# Side-chain replacements in a nanobody against a Pseudomonas DUF305 protein

The starting design is a 113-residue nanobody (VHH) modelled against a helical surface of a DUF305 domain-containing protein from Pseudomonas.

Target sequence: MKSESMPMPSEQMDHSKMDGMKKMGGMSKTGDVDYDFAANMRMHHQMAVKMAQAELKSGKNPEMLRMAKDIIAAQEKEIAVFDQWIKTNKKP

Starting nanobody: QVQLQESGGGLVQPGGSLRLSCAASGTDFGLYGAGWYRQAPGKERELVASIYFRGSTDYAESVEGRFTISRDNVKNTLYLQMNSLKPEDTAMYYCRDIITDSWGQGTQVTVSS

The two are predicted to dock like this:
Amino acid sequence: MKSESMPMPSEQMDHSKMDGMKKMGGMSKTGDVDYDFAANMRMHHQMAVKMAQAELKSGKNPEMLRMAKDIIAAQEKEIAVFDQWIKTNKKP
Amino acid sequence: QVQLQESGGGLVQPGGSLRLSCAASGTDFGLYGAGWYRQAPGKERELVASIYFRGSTDYAESVEGRFTISRDNVKNTLYLQMNSLKPEDTAMYYCRDIITDSWGQGTQVTVSS
């Protein structure tokens, strides 16, 4: 995305953001702040749960293992809340 | 990578029972939340039941008391026990891993006299 010498038109910036979104799991940018928050936070939560699962499979530190379990438990419920809100408020 | 395969659908009379199964590979229902969804003809896909990492469950109001979600972590399989089936339960039923957004191909449940 960053170019030190080039002003980016919004169309070009949007394409660069889409490439970065694929690396970070894709970001919603519809301009609806509430919808974009819900969609993006859901994706970030999905990434956090995957990281916590890796800790559970290979981690050895008891405090980190406990934190991983708590992260999965809390954030998957928040994913469900985001899913329902998005369904109720979905945009075409 | 992640593969989900539903089975157990079929034709049943009102008041009957079915048990759906969802076999998983490439994911682990014991470490992630998972759920069953359904889609009737001409309708949007809707959540039926969810089960979470620590075993808590949620159900759609229309199925609560009649359906039970469960899982077997040894077989890595998700289940939906459906009792007291009604014609409005007729739909294609899908299982889903909520973390990877993976879906099965679906299994048809038809409740008809």
């Amino acid at each position: 995305m960053k170019s030190e010498s080039m002003p980016m038109p919004s169309e070009q910036m949007d394409h660069s953001k889409m490439d970065g979104m694929k690396k970070m799991g894709g970001m919603s940018k519809t301009g609806d702040v509430d919808y974009d928050f819900a969609a993006n936070m859901r994706m970030h939560h999905q990434m956090a749960v995957k990281m916590a699962q890796a800790e559970l499979k290979s981690g050895k530190n008891p405090e980190m293992l406990r934190m991983a379990k708590d992260i999965i438990a809390a954030q998957e419920k928040e994913i469900a809340v985001f899913d329902q809100w998005i369904k109720t408020n979905k945009k075409p | 990578q992640v593969q989900l395969q539903e089975s157990g659908g079929g034709l049943v009379q009102p008041g009957g029972s079915l048990r759906l199964s969802c076999a998983a590979s490439g994911t682990d229902f014991g470490l992630y939340g998972a759920g069953w969804y359904r889609q009737a003809p001409g309708k949007e896909r809707e959540l039926v039941a969810s089960i979470y990492f620590r075993g808590s469950t949620d159900y759609a109001e229309s199925v609560e008391g009649r359906f039970t979600i469960s899982r077997d972590n040894v077989k890595n399989t998700l289940y939906l026990q459906m009792n007291s089936l009604k014609p409005e339960d007729t739909a294609m039923y899908y299982c889903r891993d909520i973390i990877t957004d993976s879906w099965g191909q679906g299994t048809q449940v038809t409740v008809s006299s």

Numbering is sequential along each chain and follows no antibody scheme. In CDR1, binder L31 and Y32 lie against target V49, Q53 and K57. In CDR2, binder Y52, F53, R54 and S56 cover the target stretch from K69 to A80. CDR3 reaches target R42, Q46, V49, K50 and D83.

Every structure here, and every gain, loss or tie, is a computational estimate and not a measurement. Each round starts from the baseline, the best design up to that point.

## Round 1: R54->W

Q: What happens with R54->W in CDR2?

A: The variant is far inferior by the score and is dropped. Binder R54 forms a salt bridge with target D70 and rests on A73, whereas the tryptophan variant cannot be placed with confidence. Losing the charge pair and adding a rigid ring may both contribute.

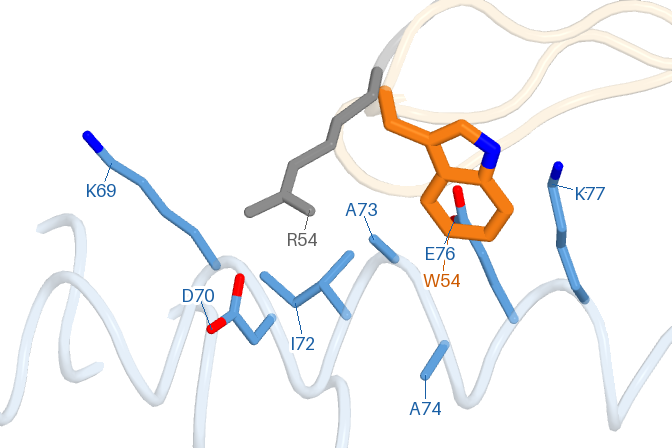
R54->W near target D70 and A73, with the variant laid onto the earlier pose, the old side chain gray, the new one orange and target residues blue. Throughout, dashed lines are the polar contacts of just the one model drawn; the text goes by what most predictions agree on, which may be fewer bonds.

## Round 2: F53->Y

Q: How does F53->Y in CDR2 fare?

A: It is superior by the score and becomes the baseline. Like phenylalanine, the tyrosine lies against target K69, I72 and A73 and keeps a backbone hydrogen bond to E76, though contact with L56 is absent in this model. The added hydroxyl has no evident partner, so the contacts leave the gain unexplained.

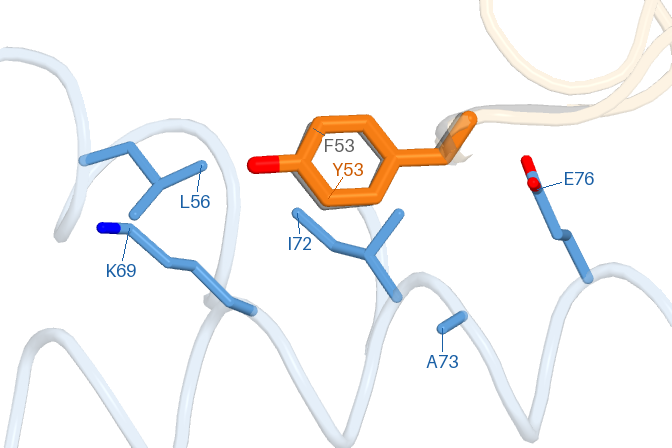
F53->Y among target L56, K69, I72, A73 and E76.

## Round 3: Y32->G

Q: What comes of Y32->G in CDR1?

A: The score rates it superior, and G32 is carried forward. The tyrosine leans on target Q53, while glycine only grazes Q53 and E76. Binder L31 gains packing against Q53, and the backbones of I98 and I99 now hydrogen-bond to target R42. Lost are the binder-to-target links from I98 to Q46, I99 to K50 and D101 to R42. Removing the ring may let the loops settle more favorably.

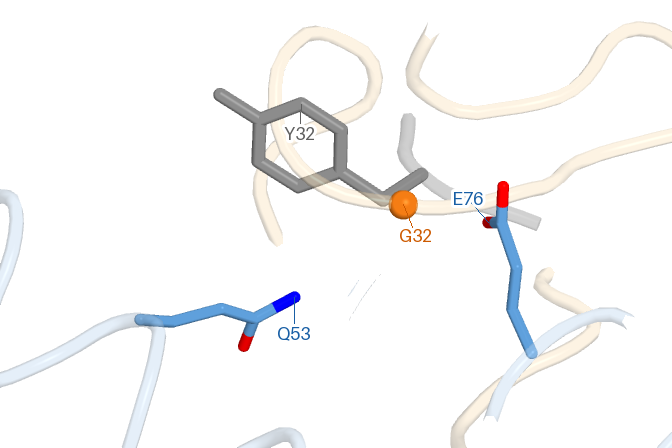
Y32->G beside target Q53 and E76.

## Round 4: I99->V/D101->S

Q: Where does I99->V/D101->S in CDR3 stand?

A: The pair is inferior by the score, so neither is kept. Binder I99 touches target Q46, V49 and E76 and bonds to R42 through its backbone, but the shorter valine retains only V49. D101 hardly reaches R42, while serine hydrogen-bonds to target Q46 and D83. Binder I98 also trades its R42 bond for contact with E76. Thinner packing may outweigh the new bonds, but the two effects cannot be separated.

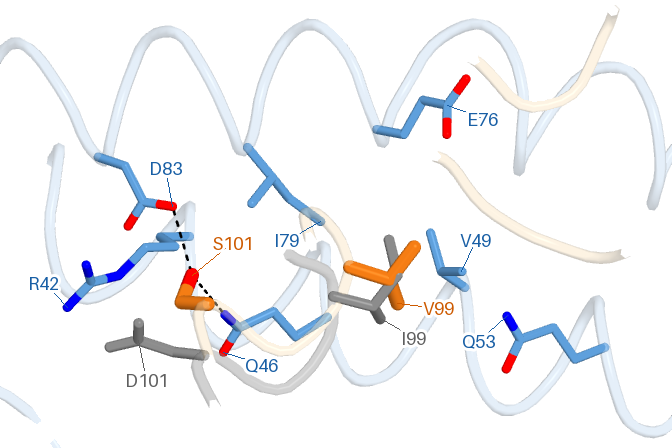
I99->V/D101->S near target R42, Q46, V49, E76 and D83.

## Round 5: G33->N

Q: What does G33->N do in CDR1?

A: By the score it is inferior, and glycine stays. Asparagine preserves the backbone hydrogen bond to target E76 and adds side-chain contact there. However, binder I98 and I99 lose their backbone bonds to target R42, with I98 turning to Q46, I79 and D83. The larger side chain may be nudging CDR3 out of place.

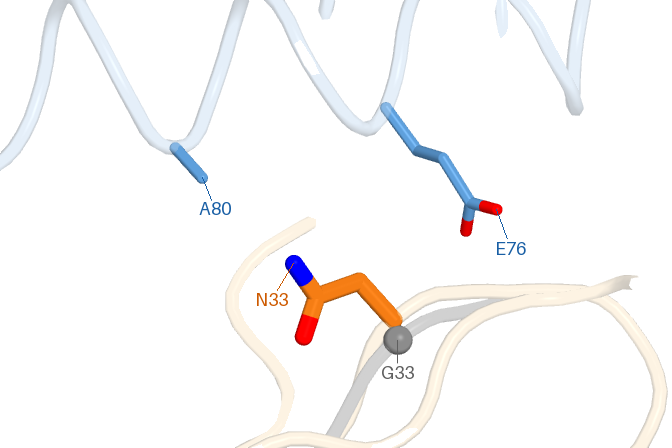
G33->N next to target E76 and A80.

## Round 6: L31->V/I99->F

Q: What follows from L31->V/I99->F, in CDR1 and CDR3?

A: The result is far inferior by the score and is set aside. In the baseline, binder L31 packs against and backbone-bonds to target Q53, while I99 fits against Q46, V49 and E76. The variant has no reliable pose. Valine may reach too little or phenylalanine may crowd its site, and either could be responsible.

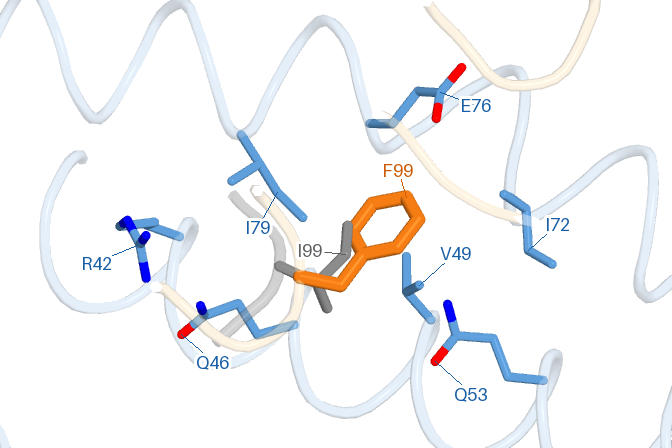
I99->F near target Q46, V49, Q53 and E76.

## Round 7: S56->D

Q: How does S56->D in CDR2 compare?

A: This replacement is superior by the score and joins the baseline. Serine's hydrogen bond to target K77 becomes a salt bridge. A carboxylate complements the lysine's positive charge, which probably accounts for the gain.

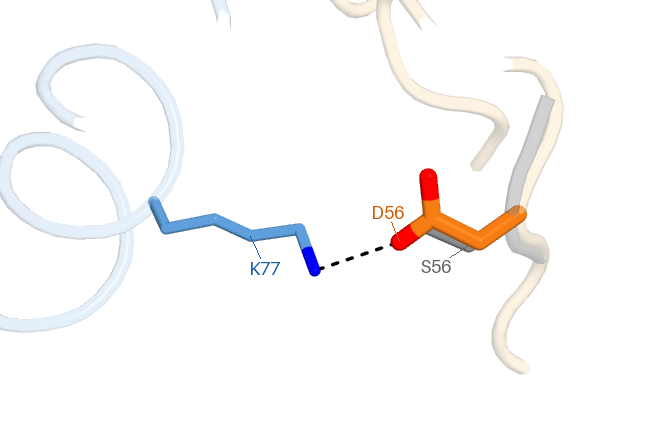
S56->D beside target K77, with the old binder laid onto the new pose.

## Round 8: Y53->V

Q: What is the effect of Y53->V in CDR2?

A: The two are about level by the score, so tyrosine remains. Valine keeps the contacts with target K69, I72 and A73 and the backbone bond to E76, and also packs against E76. Target L56, which Y53 touches in the current baseline, is met by binder L31 instead, and binder D28 forms a salt bridge with target K57. An aromatic ring seems dispensable here.

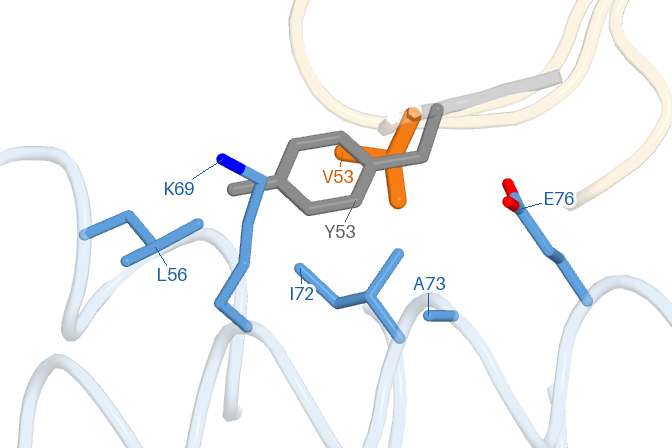
Y53->V among target L56, K69, I72, A73 and E76.

## Round 9: G33->D

Q: What happens with G33->D in CDR1?

A: It proves far inferior by the score and is discarded. Binder G33 hydrogen-bonds to target E76 through its backbone, while the aspartate variant yields no trustworthy pose. Asparagine, of similar size, costs less, which suggests that a negative charge beside E76 adds repulsion to crowding.

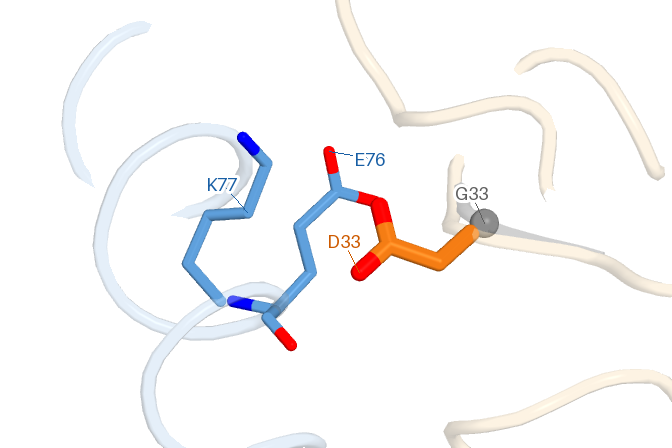
G33->D near target E76 and K77, with the variant laid onto the earlier pose.

## Round 10: I99->K

Q: How does I99->K in CDR3 turn out?

A: The score finds it far inferior, and I99 stays. Isoleucine covers target V49 and parts of Q46 and E76, but with lysine the binding position is uncertain. Despite the nearby glutamate, a long, charged side chain probably suits this partly nonpolar spot poorly.

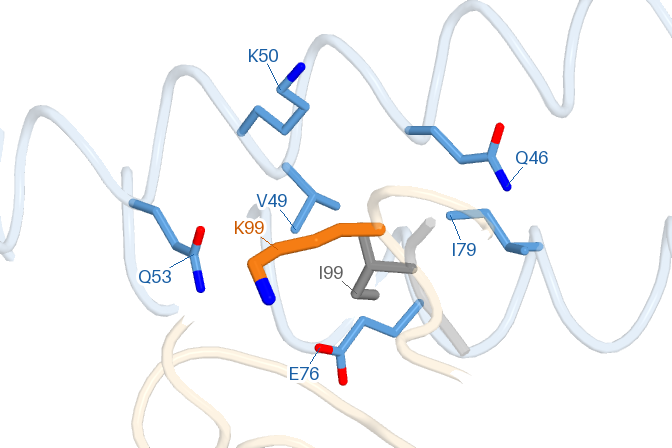
I99->K near target Q46, V49, K50 and E76.

## Round 11: G33->A/Y53->I

Q: What comes of G33->A/Y53->I, in CDR1 and CDR2?

A: Together they are superior by the score, and both enter the baseline. Each position keeps its backbone bond to target E76 and gains packing against it. Isoleucine also holds the contacts with target K69, I72 and A73, though not L56. Compact nonpolar groups may fit well around the glutamate's carbon chain, but neither replacement can be credited alone.

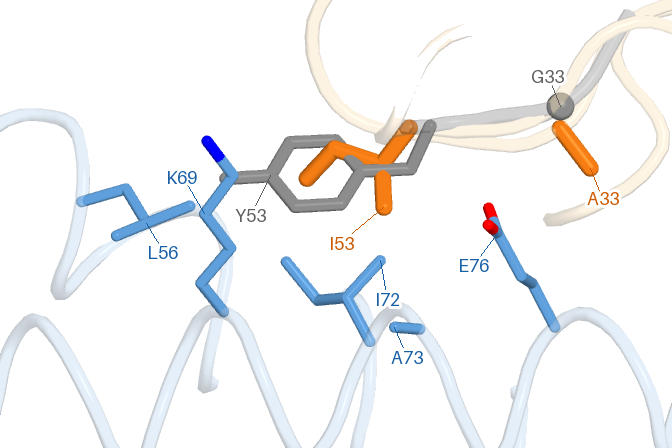
G33->A/Y53->I near target K69, I72, A73 and E76.

## Round 12: I99->E

Q: Where does I99->E in CDR3 stand?

A: It is far inferior by the score, leaving the baseline unchanged. Glutamate retains the backbone bond to target R42 and contact with V49, and it reaches I79. It gives up isoleucine's packing against Q46 and E76, however, and brings its negative charge close to E76. Repulsion is a likely cause, although the lysine result suggests that either charge is unwelcome.

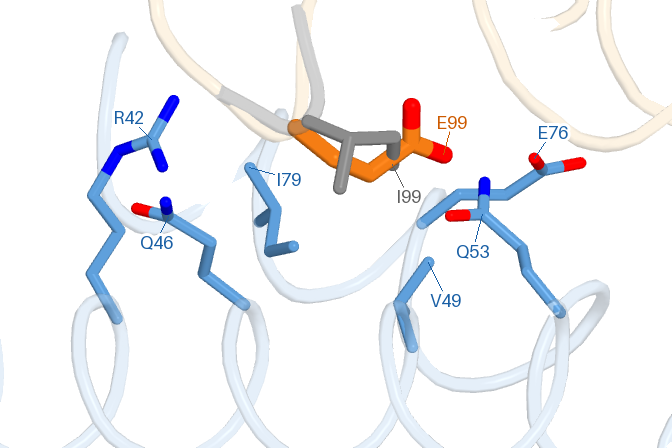
I99->E near target R42, V49, E76 and I79.

## Round 13: R96->Y

Q: What does R96->Y do in CDR3?

A: By the score, the variant is far inferior and is not kept. Binder R96 forms a salt bridge with target D83 while sitting near the like-charged R42, and tyrosine scarcely touches either. Binder I99 switches its backbone bond from target R42 to Q46, and I98 meets I79. The salt bridge appears to be worth more than relief from repulsion.

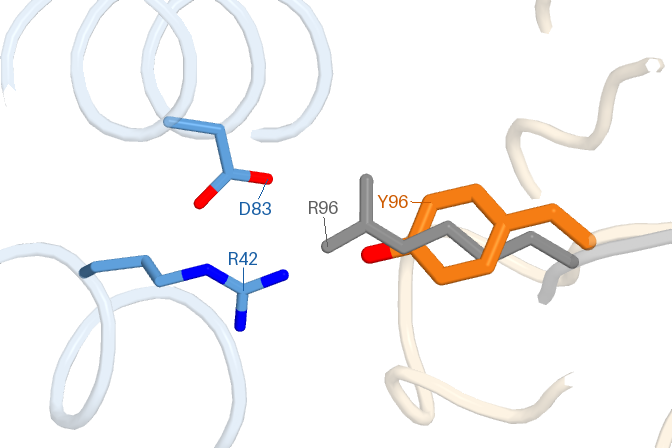
R96->Y beside target R42 and D83.

## Round 14: Y52->F

Q: How does Y52->F in CDR2 compare?

A: The score is essentially unchanged, and Y52 is retained. Both rings lie against target E76 and K77, so the hydroxyl seems to add little.

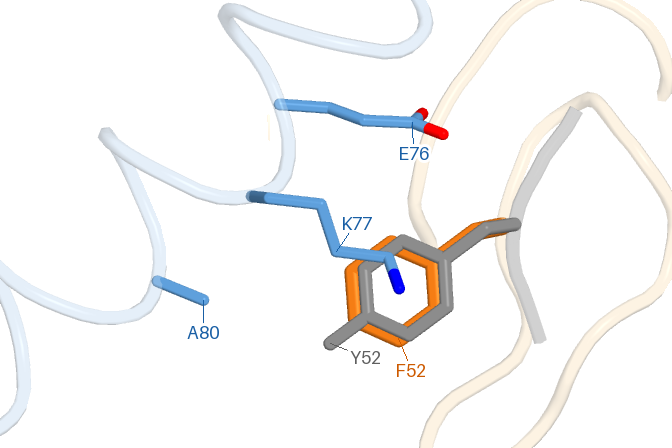
Y52->F near target E76, K77 and A80.

## Round 15: G32->K

Q: What follows from G32->K in CDR1?

A: Lysine is far inferior by the score, so glycine stays. Glycine only brushes target Q53, I72 and E76, whereas lysine packs against Q53, much as the original tyrosine does. These contacts do not explain so large a drop, but both bulky residues trail glycine, hinting at a need for room or backbone flexibility.

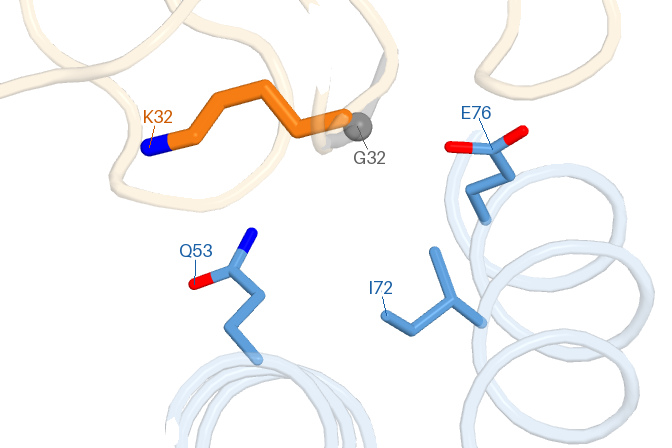
G32->K near target Q53, I72 and E76.

## Round 16: Y52->P

Q: What is the effect of Y52->P in CDR2?

A: The variant ranks as far inferior by the score and is dropped. Tyrosine rests on target E76 and K77, but proline makes only glancing contact with E76, and binder D56 loses its salt bridge to K77. Proline removes the aromatic surface and may also distort the loop.

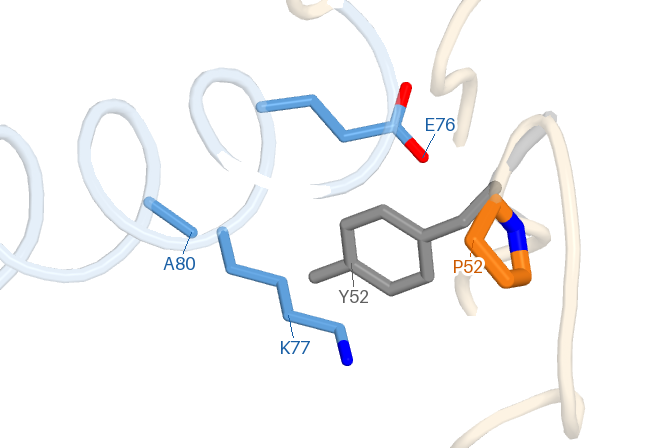
Y52->P near target E76, K77 and A80.

## The resulting design

The best design overall comes from round 11 and carries Y32->G/G33->A/F53->I/S56->D. It is far superior to the start by the score, and its interface is predicted with confidence.

Final nanobody: QVQLQESGGGLVQPGGSLRLSCAASGTDFGLGAAGWYRQAPGKERELVASIYIRGDTDYAESVEGRFTISRDNVKNTLYLQMNSLKPEDTAMYYCRDIITDSWGQGTQVTVSS

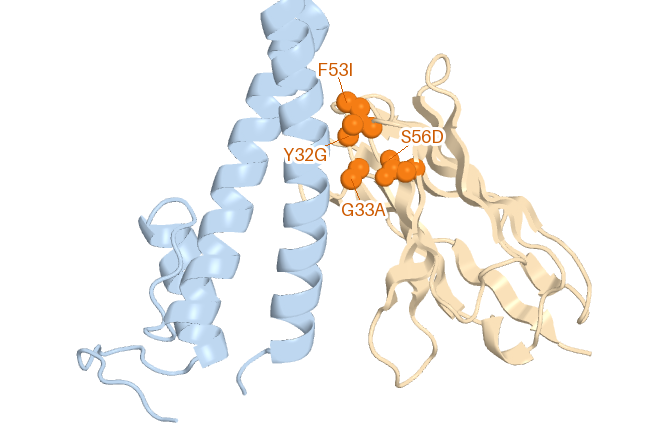
The whole final complex, with the target pale blue, the binder pale orange and side chains that differ from the start as orange spheres.

## What this target wants from a binder

The predictions favor close packing around target E76, with backbone hydrogen bonds from binder positions 33 and 53. Position 33 suits glycine or alanine. Position 53 accepts aromatic or branched nonpolar side chains against target K69, I72 and A73, and position 52 suits an aromatic ring over E76 and K77. Binder I99 covers target V49, L31 rests on Q53, and the CDR3 backbone bonds to R42.

Around this core, the models favor complementary charges: binder R54 with target D70, D56 with K77, and R96 with D83. They disfavor bulk at binder position 32, asparagine or especially aspartate at 33, proline at 52, either charge at 99, and the aromatic replacements tried for R54 and R96.